User: A site lined with arginines and lysines, with aromatic and aliphatic side chains among them, asks a binder to accommodate positive charge and nonpolar surface side by side. How does an antibody Fv manage that on the DUF1496 domain-containing protein from Acinetobacter?

The target sequence is: MMLGLIIFSPMAHAKNETWLAGTRYKGQLTIPMGNQTLLWKCNGSVCRVSGSFTHTLSLEACQALVKRTGPLRFFKNTQGKIWTYNSKELAECNKTAR

The starting Fv is: VH: QVQLQESGPGLVKPSETLSLTCTVSGFSVKEYDVHWVRQAPGKGLEWLGVILTEGDTFYNTPFTSRLTISVDTSKNQFSLKLSSVTAADTAVYYCARLDVEDGDHWGQGTLVTVSS VL: EIVLTQSPDFQSVTPKEKVTITCRASQSVKKYLHWYQQKPDQSPKLLIKHASESVSGIPSRFSGSGSGTDFTLTINSLEAEDAATYYCQQDYYDFLTFGQGTKLEIK

Predicted starting complex, target first:
């Protein structure tokens, strides 16, 4: 039960990847994403989700998030990829924001 | 009780670096974003930048080459450095928590004068 | 870059009258527009959040309206203590931008 949600450990050389989204939303959000469910934790400054992801950013994930949080100021990963307000990707994402 | 307080030199010479500290109490520097805002005498509010809880910084465009905002978690303090100052940088400087859901909290402001 | 333009820059007003101040955004900020009051020699204070939501401790004579690009702050039945400078502020684009301010003085 508990071990199933923590399927990767540092000892198995798994990478935990993190996406961060700039928003003032506060709370937790459970958002479906393909065949998995993302648990976003939002502290009023950023929303975070961690898991076994690619290092790229996902427009689908961004669009699903902004429908709940409102528009994002940025969407980034921990490997140097960032969409800012000037990016076409973030502008496309924010079109669906609540 | 949430409090923010700016401190630093009130007089800075042109071309030098303006350096300010924001000491906070009633919250941890890891819990909230902190903004820096300034106001030239008789003028409006000007947003300078923010440091987020995870450590990323974002600066208003005119200041990207001169401004550094940082945090010292051991002292529960934020810092602002503005390099290469001119008389146009004379202003009251505020640090502030601008999370509208939890209310706003501002320091009292500190006047910095840039003069020979 | 988003610009917030307030109108008027200055207004001399009579107590008990209704006062309106406008803020226009250069592009849509949806509802993410907030109003601040700054009295002489004081720090700013939040009055209205998200265009029209009330803030605890703020007198009910203050109200806000609008969305997108056009916003209004209304003071119903002005009090002498309302003499101040008022700012709109957005946090939708570029993190944070203030309008240039509107100064209200009492006749």
């Amino acid at each position: 039960m508990m071990l199933g949600l923590i399927i990767f450990s540092p000892m198995a050389h798994a990478k935990n990847e993190t996406w961060l989204a700039g928003t003032r939303y506060k709370g937790q959000l459970t958002i479906p994403m393909g065949n998995q469910t993302l648990l976003w934790k939002c502290n009023g400054s950023v929303c975070r989700v961690s898991g076994s992801f690619t290092h790229t950013l996902s427009l689908e994930a961004c669009q699903a998030l902004v429908k709940r949080t409102g528009p994002l100021r940025f969407f980034k990963n921990t490997q140097g990829k960032i969409w800012t307000y000037n990016s076409k990707e973030l502008a496309e994402c924010n079109k669906t924001a609540r | 009780q949430v409090q923010l307080q700016e401190s630093g030199p009130g007089l800075v010479k042109p071309s030098e670096t303006l350096s300010l500290t924001c000491t906070v109490s009633g919250f941890s520097v890891k819990e909230y974003d902190v903004h820096w805002v300034r106001q030239a005498p008789g003028k409006g509010l000007e947003w300078l930048g923010v440091i987020l809880t995870e450590g990323d910084t974002f600066y208003n465009t005119p200041f990207t080459s001169r401004l550094t905002i940082s945090v010292d978690t051991s002292k529960n303090q934020f810092s602002l450095k503005l390099s290469s100052v001119t008389a146009a940088d004379t202003a009251v400087y505020y640090c502030a928590r601008l999370d509208v859901e939890d209310g706003d909290h501002w320091g009292q402001g500190t006047l910095v004068t840039v003069s020979s | 870059e988003i610009v917030l333009t307030q109108s008027p820059d200055f207004q001399s007003v009579t107590p008990k009258e209704k006062v309106t101040i406008t803020c226009r955004a250069s592009q849509s900020v949806k509802k993410y527009l907030h109003w601040y009051q700054q009295k002489p020699d004081q720090s700013p204070k939040l009055l209205i959040k998200h265009a029209s939501e009330s803030v605890s401790g703020i007198p009910s004579r203050f109200s806000g309206s609008g969305s997108g690009t056009d916003f209004t702050l209304t003071i119903n039945s002005l009090e002498a203590e309302d003499a101040a400078t008022y700012y709109c502020q957005q946090d939708y684009y570029d993190f944070l931008t203030f309008g240039q301010g509107t100064k209200l003085e009492i006749k």

Model: We can compare substitutions one at a time against the baseline, the best design so far. Every structure and binding effect here is computed rather than measured. HC and LC mark the binder's heavy and light chains, each numbered sequentially.

User: Suppose LC Phe95Thr is introduced. What happens to binding?

Model: It is predicted to weaken. In CDR-L3, Phe95 lies against target Arg73. The variant cannot be placed reliably, but a small threonine plausibly fails to replace the broad face that a ring offers an arginine.

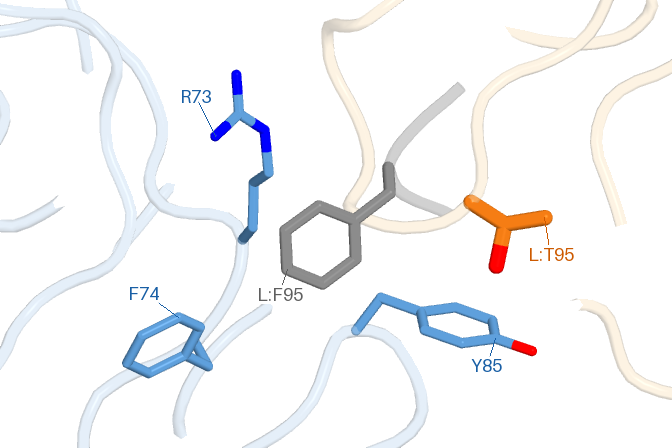
LC Phe95Thr is laid onto the earlier pose near target Arg73, Phe74 and Tyr85, with the old side chain gray, the new one orange and target residues blue. Dashes in these pictures mark polar contacts in a single prediction; the text counts only contacts that most of the models share.

User: Would HC Leu52Tyr tighten or loosen the grip?

Model: Loosen it, the prediction says. Leu52, in CDR-H2, rests against target Phe74. The tyrosine's position is uncertain, though its bulk may crowd this spot.

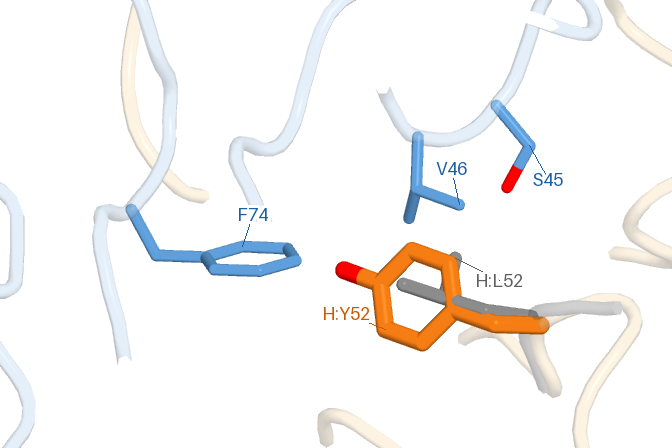
HC Leu52Tyr is laid onto the earlier pose beside target Ser45, Val46 and Phe74.

User: How does LC Lys30Met rank against the baseline?

Model: Below it in predicted binding. This CDR-L1 lysine donates a hydrogen bond to the backbone of target Ala97. No dependable structure emerges for methionine, which has similar reach but no side-chain donor.

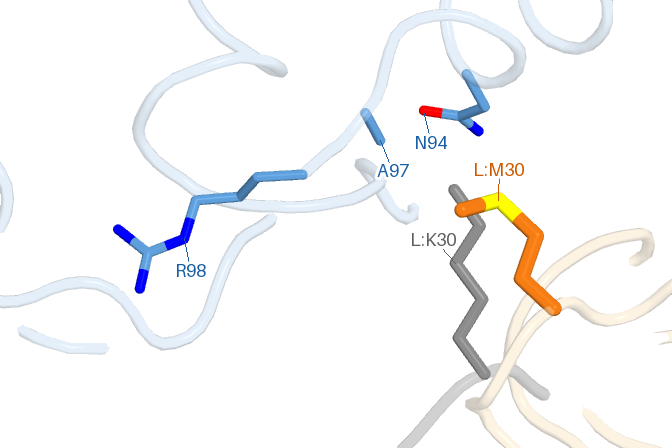
LC Lys30Met is shown with target Asn94, Ala97 and Arg98.

User: Suppose the substitution is LC Lys30Tyr instead?

Model: Binding is expected to weaken, and the pose is again unresolved. Tyrosine can donate a hydrogen bond, but both replacements lack lysine's flexible, charged tip, which may suit the target backbone around Ala97.

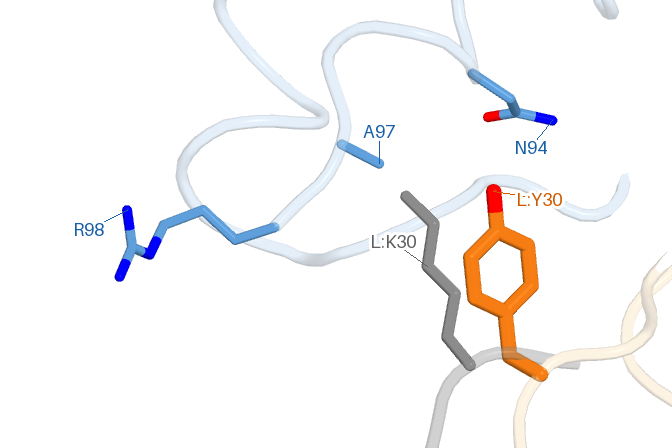
LC Lys30Tyr is shown with target Asn94, Ala97 and Arg98.

User: Does HC Asp33His tighten the hold or loosen it?

Model: It loosens the modelled hold. Asp33, in CDR-H1, sits against target Ser45 and hydrogen-bonds to it. Histidine's contacts are unknown, but a larger, mostly neutral ring may fit poorly where a compact carboxylate accepts that bond.

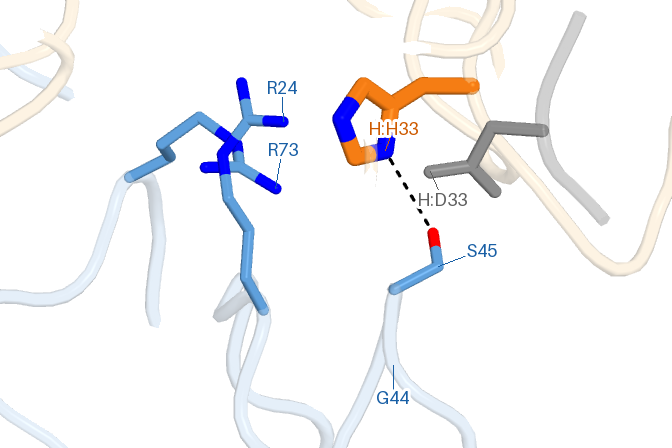
HC Asp33His appears among target Arg24, Gly44, Ser45 and Arg73.

User: Where does HC Asp33Ser rank?

Model: Below the baseline, as computed, and without a trustworthy pose. Serine is small, so crowding alone cannot explain this position. It drops the charge and may fall short of target Ser45.

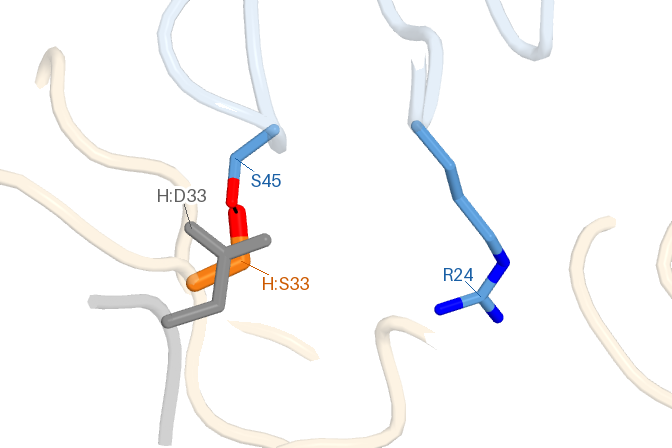
HC Asp33Ser appears beside target Arg24 and Ser45.

User: What would happen with HC Asp33Asn?

Model: Predicted binding weakens. Asparagine keeps aspartate's size and could in principle bond to target Ser45, though its placement is uncertain. All three replacements remove a negative charge, which suggests that this basic site favors the carboxylate.

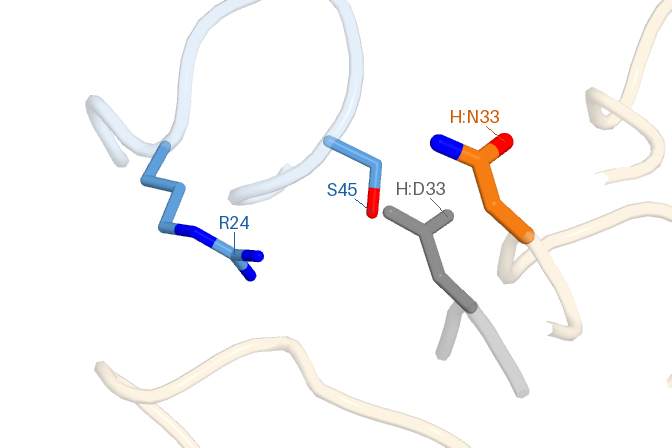
HC Asp33Asn appears beside target Arg24 and Ser45.

User: Would HC Phe58Ile make the grip tighter or looser?

Model: Looser, by prediction. The CDR-H2 phenylalanine meets target Phe74, ring against ring. The variant has no reliable geometry, but a shorter, branched side chain probably cannot reproduce that fit.

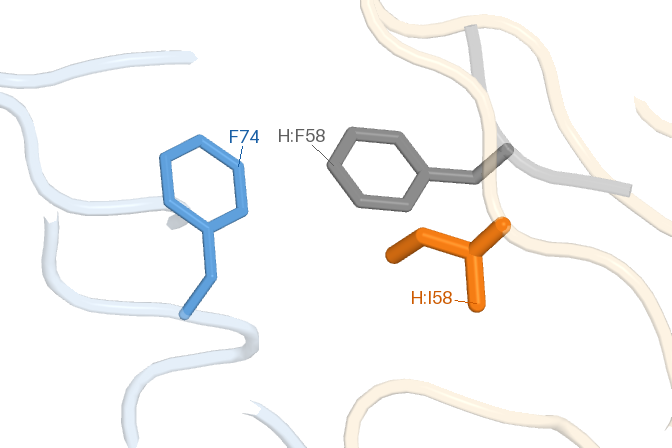
HC Phe58Ile is drawn with target Phe74.

User: How does HC His35Gln compare with the baseline?

Model: It ranks lower in computed binding. His35, in CDR-H1, only grazes target Arg24, and the glutamine variant cannot be positioned with confidence. The contacts do not explain this loss.

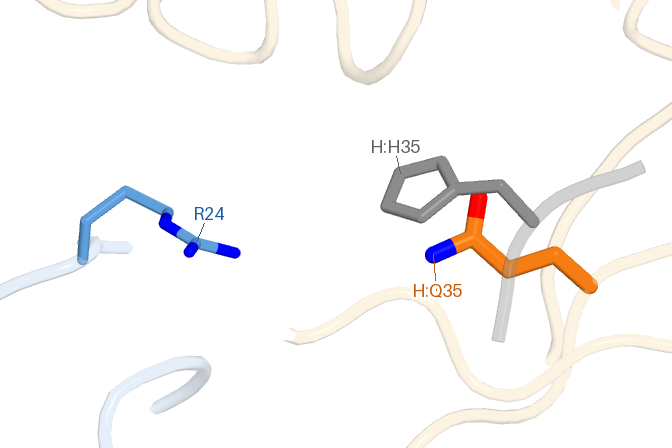
HC His35Gln is drawn with target Arg24.

User: Suppose HC Leu52Asn goes in. What follows?

Model: Binding is predicted to improve, and this variant becomes the baseline. Where leucine presses on target Phe74, asparagine only brushes Ser45, Val46 and Phe74. Neighboring HC Thr53 now settles against target Ser45 and gains a backbone hydrogen bond with it. Meanwhile, HC Glu54 loses its packing against target Arg48, and HC Asp102 its salt bridge to target Lys26. A compact polar residue may let the loop seat better, which also fits the loss with tyrosine.

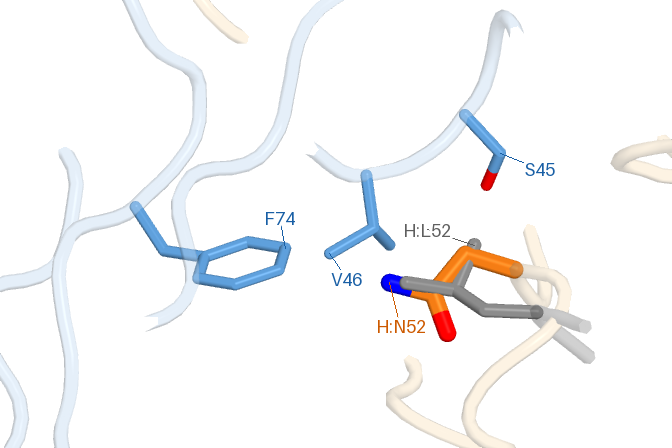
HC Leu52Asn is shown with target Ser45, Val46 and Phe74.

User: Would LC Asp91Glu tighten or loosen binding?

Model: Tighten it, in the prediction, so it is carried forward with HC Asn52. The CDR-L3 aspartate forms a salt bridge with target Arg24. Glutamate keeps that bridge, lies along Arg24 and also pairs with target Arg73. Its extra methylene seems to deliver the same charge to a more useful place. The bridge from HC Asp102 to target Lys26 also returns.

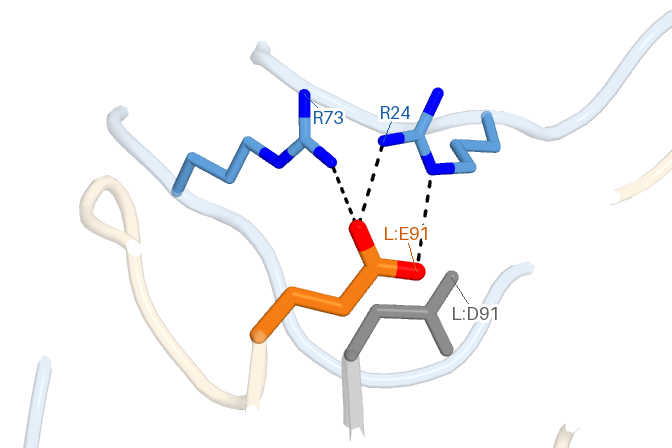
LC Asp91Glu is shown with target Arg24 and Arg73.

User: How should LC Tyr92His be ranked?

Model: Far below the baseline in predicted binding. Tyr92, in CDR-L3, leans on target Pro71, and proline rings pair well with aromatic faces. Histidine yields no convincing pose, but its smaller, more polar ring may cover the proline poorly.

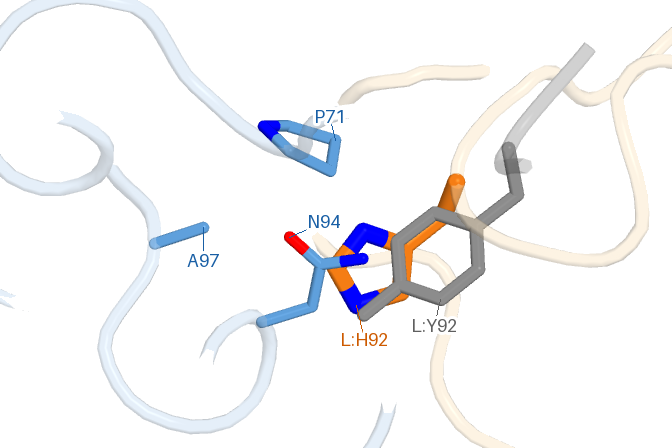
LC Tyr92His appears near target Pro71, Asn94 and Ala97.

User: Suppose LC Asp94Leu is introduced. How does binding respond?

Model: It is expected to weaken. The CDR-L3 aspartate touches target Tyr85, whereas leucine touches Arg73, and HC Asp56 gains packing against target Lys76. That exchange apparently does not repay what is lost, though the contacts leave the cause unclear.

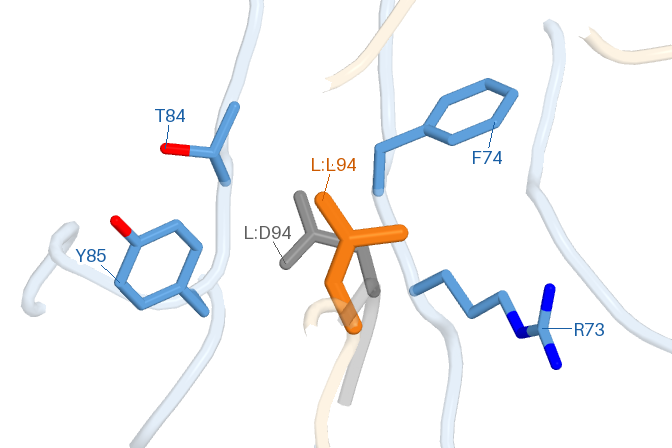
LC Asp94Leu appears among target Arg73, Phe74, Thr84 and Tyr85.

User: Does HC Phe58Met tighten or loosen the grip?

Model: It loosens the predicted grip greatly. Methionine leaves target Phe74 for Arg73 and Tyr85, and added packing of HC Asp33 on target Ser45 does not compensate. Together with the isoleucine trial, this suggests that hydrophobicity is not enough and that Phe74 favors an aromatic partner here.

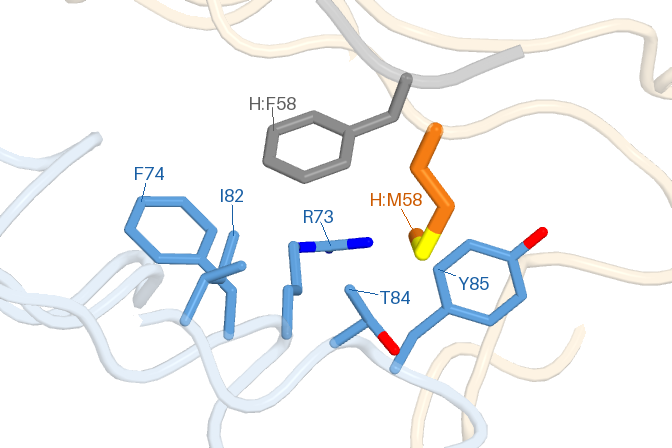
HC Phe58Met is drawn with target Arg73, Phe74, Ile82, Thr84 and Tyr85.

User: Where does LC Tyr32Leu stand against the baseline?

Model: Far below it, as modelled. This CDR-L1 tyrosine contacts target Pro71 and hydrogen-bonds to the backbone of target Arg98. Leucine keeps only the proline contact. Ring and hydroxyl disappear together, so either loss could be responsible.

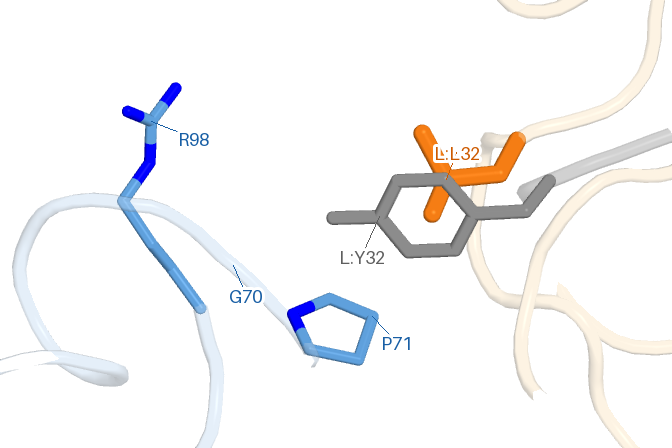
LC Tyr32Leu is drawn with target Gly70, Pro71 and Arg98.

User: What happens if LC Asp94Ile is introduced?

Model: Predicted binding improves greatly, making this the new baseline. In place of aspartate's contact with target Tyr85, isoleucine nestles against Arg73 and Phe74, and its backbone hydrogen-bonds to that of Arg73. LC Tyr93 gains packing against target Thr84 and Leu90, as does HC Asp56 against target Lys76. Leucine is similarly nonpolar yet fares worse than aspartate, so shape is the likely difference: branching next to the backbone may favor an extended conformation and direct the side chain toward Phe74.

The gain comes despite lost hydrogen bonds from LC Lys30 to target Ala97 and from LC Tyr32 to target Arg98, hinting that Tyr32 matters mainly for its ring.

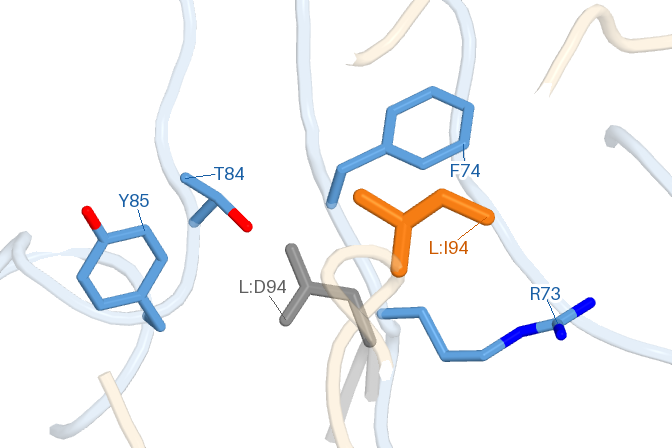
LC Asp94Ile is shown with target Arg73, Phe74, Thr84 and Tyr85.

User: Would LC Tyr93Thr tighten or loosen the hold?

Model: Neither, likely: computed binding is about the same, and the baseline keeps tyrosine. This CDR-L3 ring touches target Arg73, Thr84, Tyr85 and Leu90, while threonine reaches only Tyr85. The backbone bond between LC Ile94 and target Arg73 goes, and LC Glu1 gains a backbone hydrogen bond with target Tyr85. These changes may offset each other, or the lost contacts may contribute little.

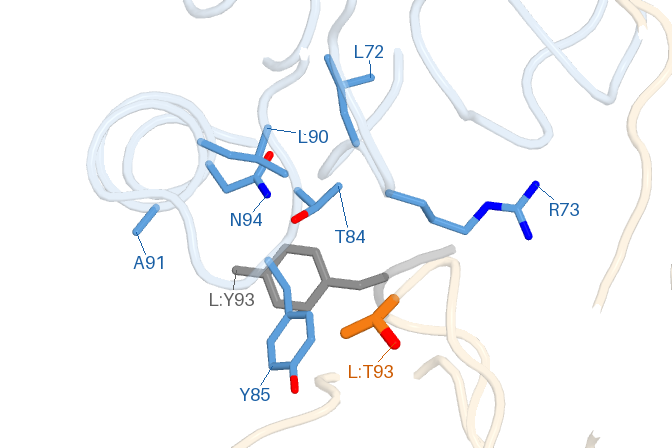
LC Tyr93Thr appears among target residues including Arg73, Thr84, Tyr85 and Leu90.

User: How does HC Asn52Tyr rank?

Model: Far below the baseline in predicted binding. Tyrosine presses on target Ser45 and Phe74, which asparagine only skims. HC Asp33 gains a salt bridge to target Arg24 while HC Asp99 loses its own, and LC Glu91 gains packing against target Arg73. LC Tyr93 parts from target Thr84, and LC Ile94 loses its backbone bond to Arg73. As the earlier tyrosine trial here also suggests, bulk may disturb how the surrounding loops sit.

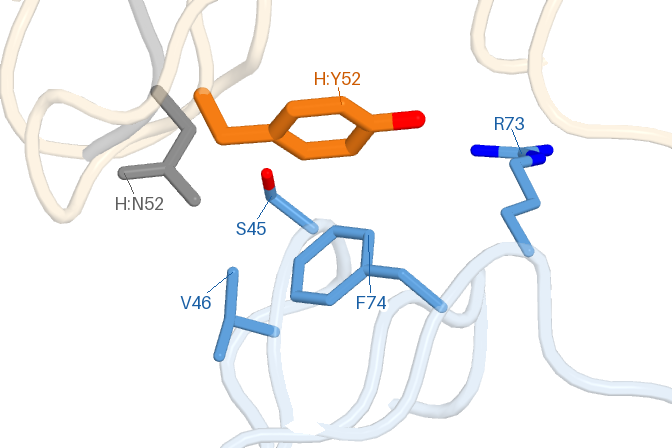
HC Asn52Tyr is shown with target Ser45, Val46, Arg73 and Phe74.

User: Which design is best overall?

Model: The one combining HC Leu52Asn, LC Asp91Glu and LC Asp94Ile. It is predicted to bind far better than the start, and its interface is modelled with confidence.

Its sequence is: VH: QVQLQESGPGLVKPSETLSLTCTVSGFSVKEYDVHWVRQAPGKGLEWLGVINTEGDTFYNTPFTSRLTISVDTSKNQFSLKLSSVTAADTAVYYCARLDVEDGDHWGQGTLVTVSS VL: EIVLTQSPDFQSVTPKEKVTITCRASQSVKKYLHWYQQKPDQSPKLLIKHASESVSGIPSRFSGSGSGTDFTLTINSLEAEDAATYYCQQEYYIFLTFGQGTKLEIK

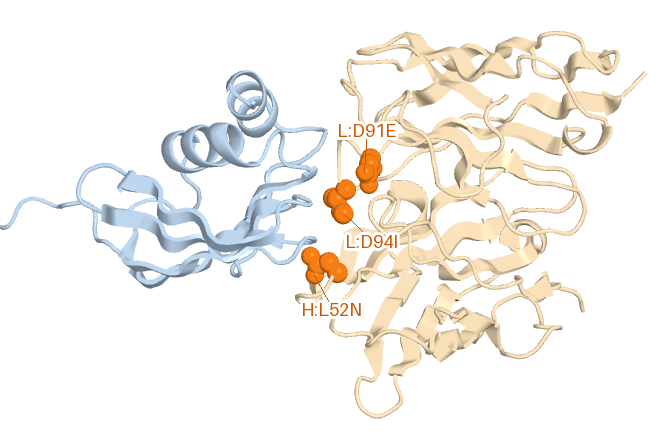
The whole final complex shows the target in pale blue and the binder in pale orange, with side chains that differ from the start as orange spheres.

User: So what does this target want from a binder?

Model: The predictions favor carboxylates that reach its basic residues. LC Glu91 pairs with target Arg24 and Arg73, while HC Glu54, Asp56 and Asp99, none of them varied here, pair with target Arg48, Lys76 and Arg24 respectively. Aspartate is also preferred at HC 33, beside target Ser45, and lysine at LC 30, which bonds to the backbone of target Asn94 in the final design.

They favor aromatic rings on the nonpolar patches: HC Phe58 on target Phe74 and Ile82, LC Tyr32 and Tyr92 on target Pro71, and LC Phe95, which ends up on target Thr84 and Tyr85. LC 94 does best with isoleucine against target Arg73 and Phe74, and HC 52 with a compact asparagine. HC 35 prefers histidine to glutamine, whereas LC 93 tolerates threonine.

The changes to avoid, by these predictions, are adding bulk at HC 52, removing the charge at HC 33 or LC 30, replacing the rings that meet target Pro71 and Phe74, and treating leucine as a stand-in for isoleucine at LC 94.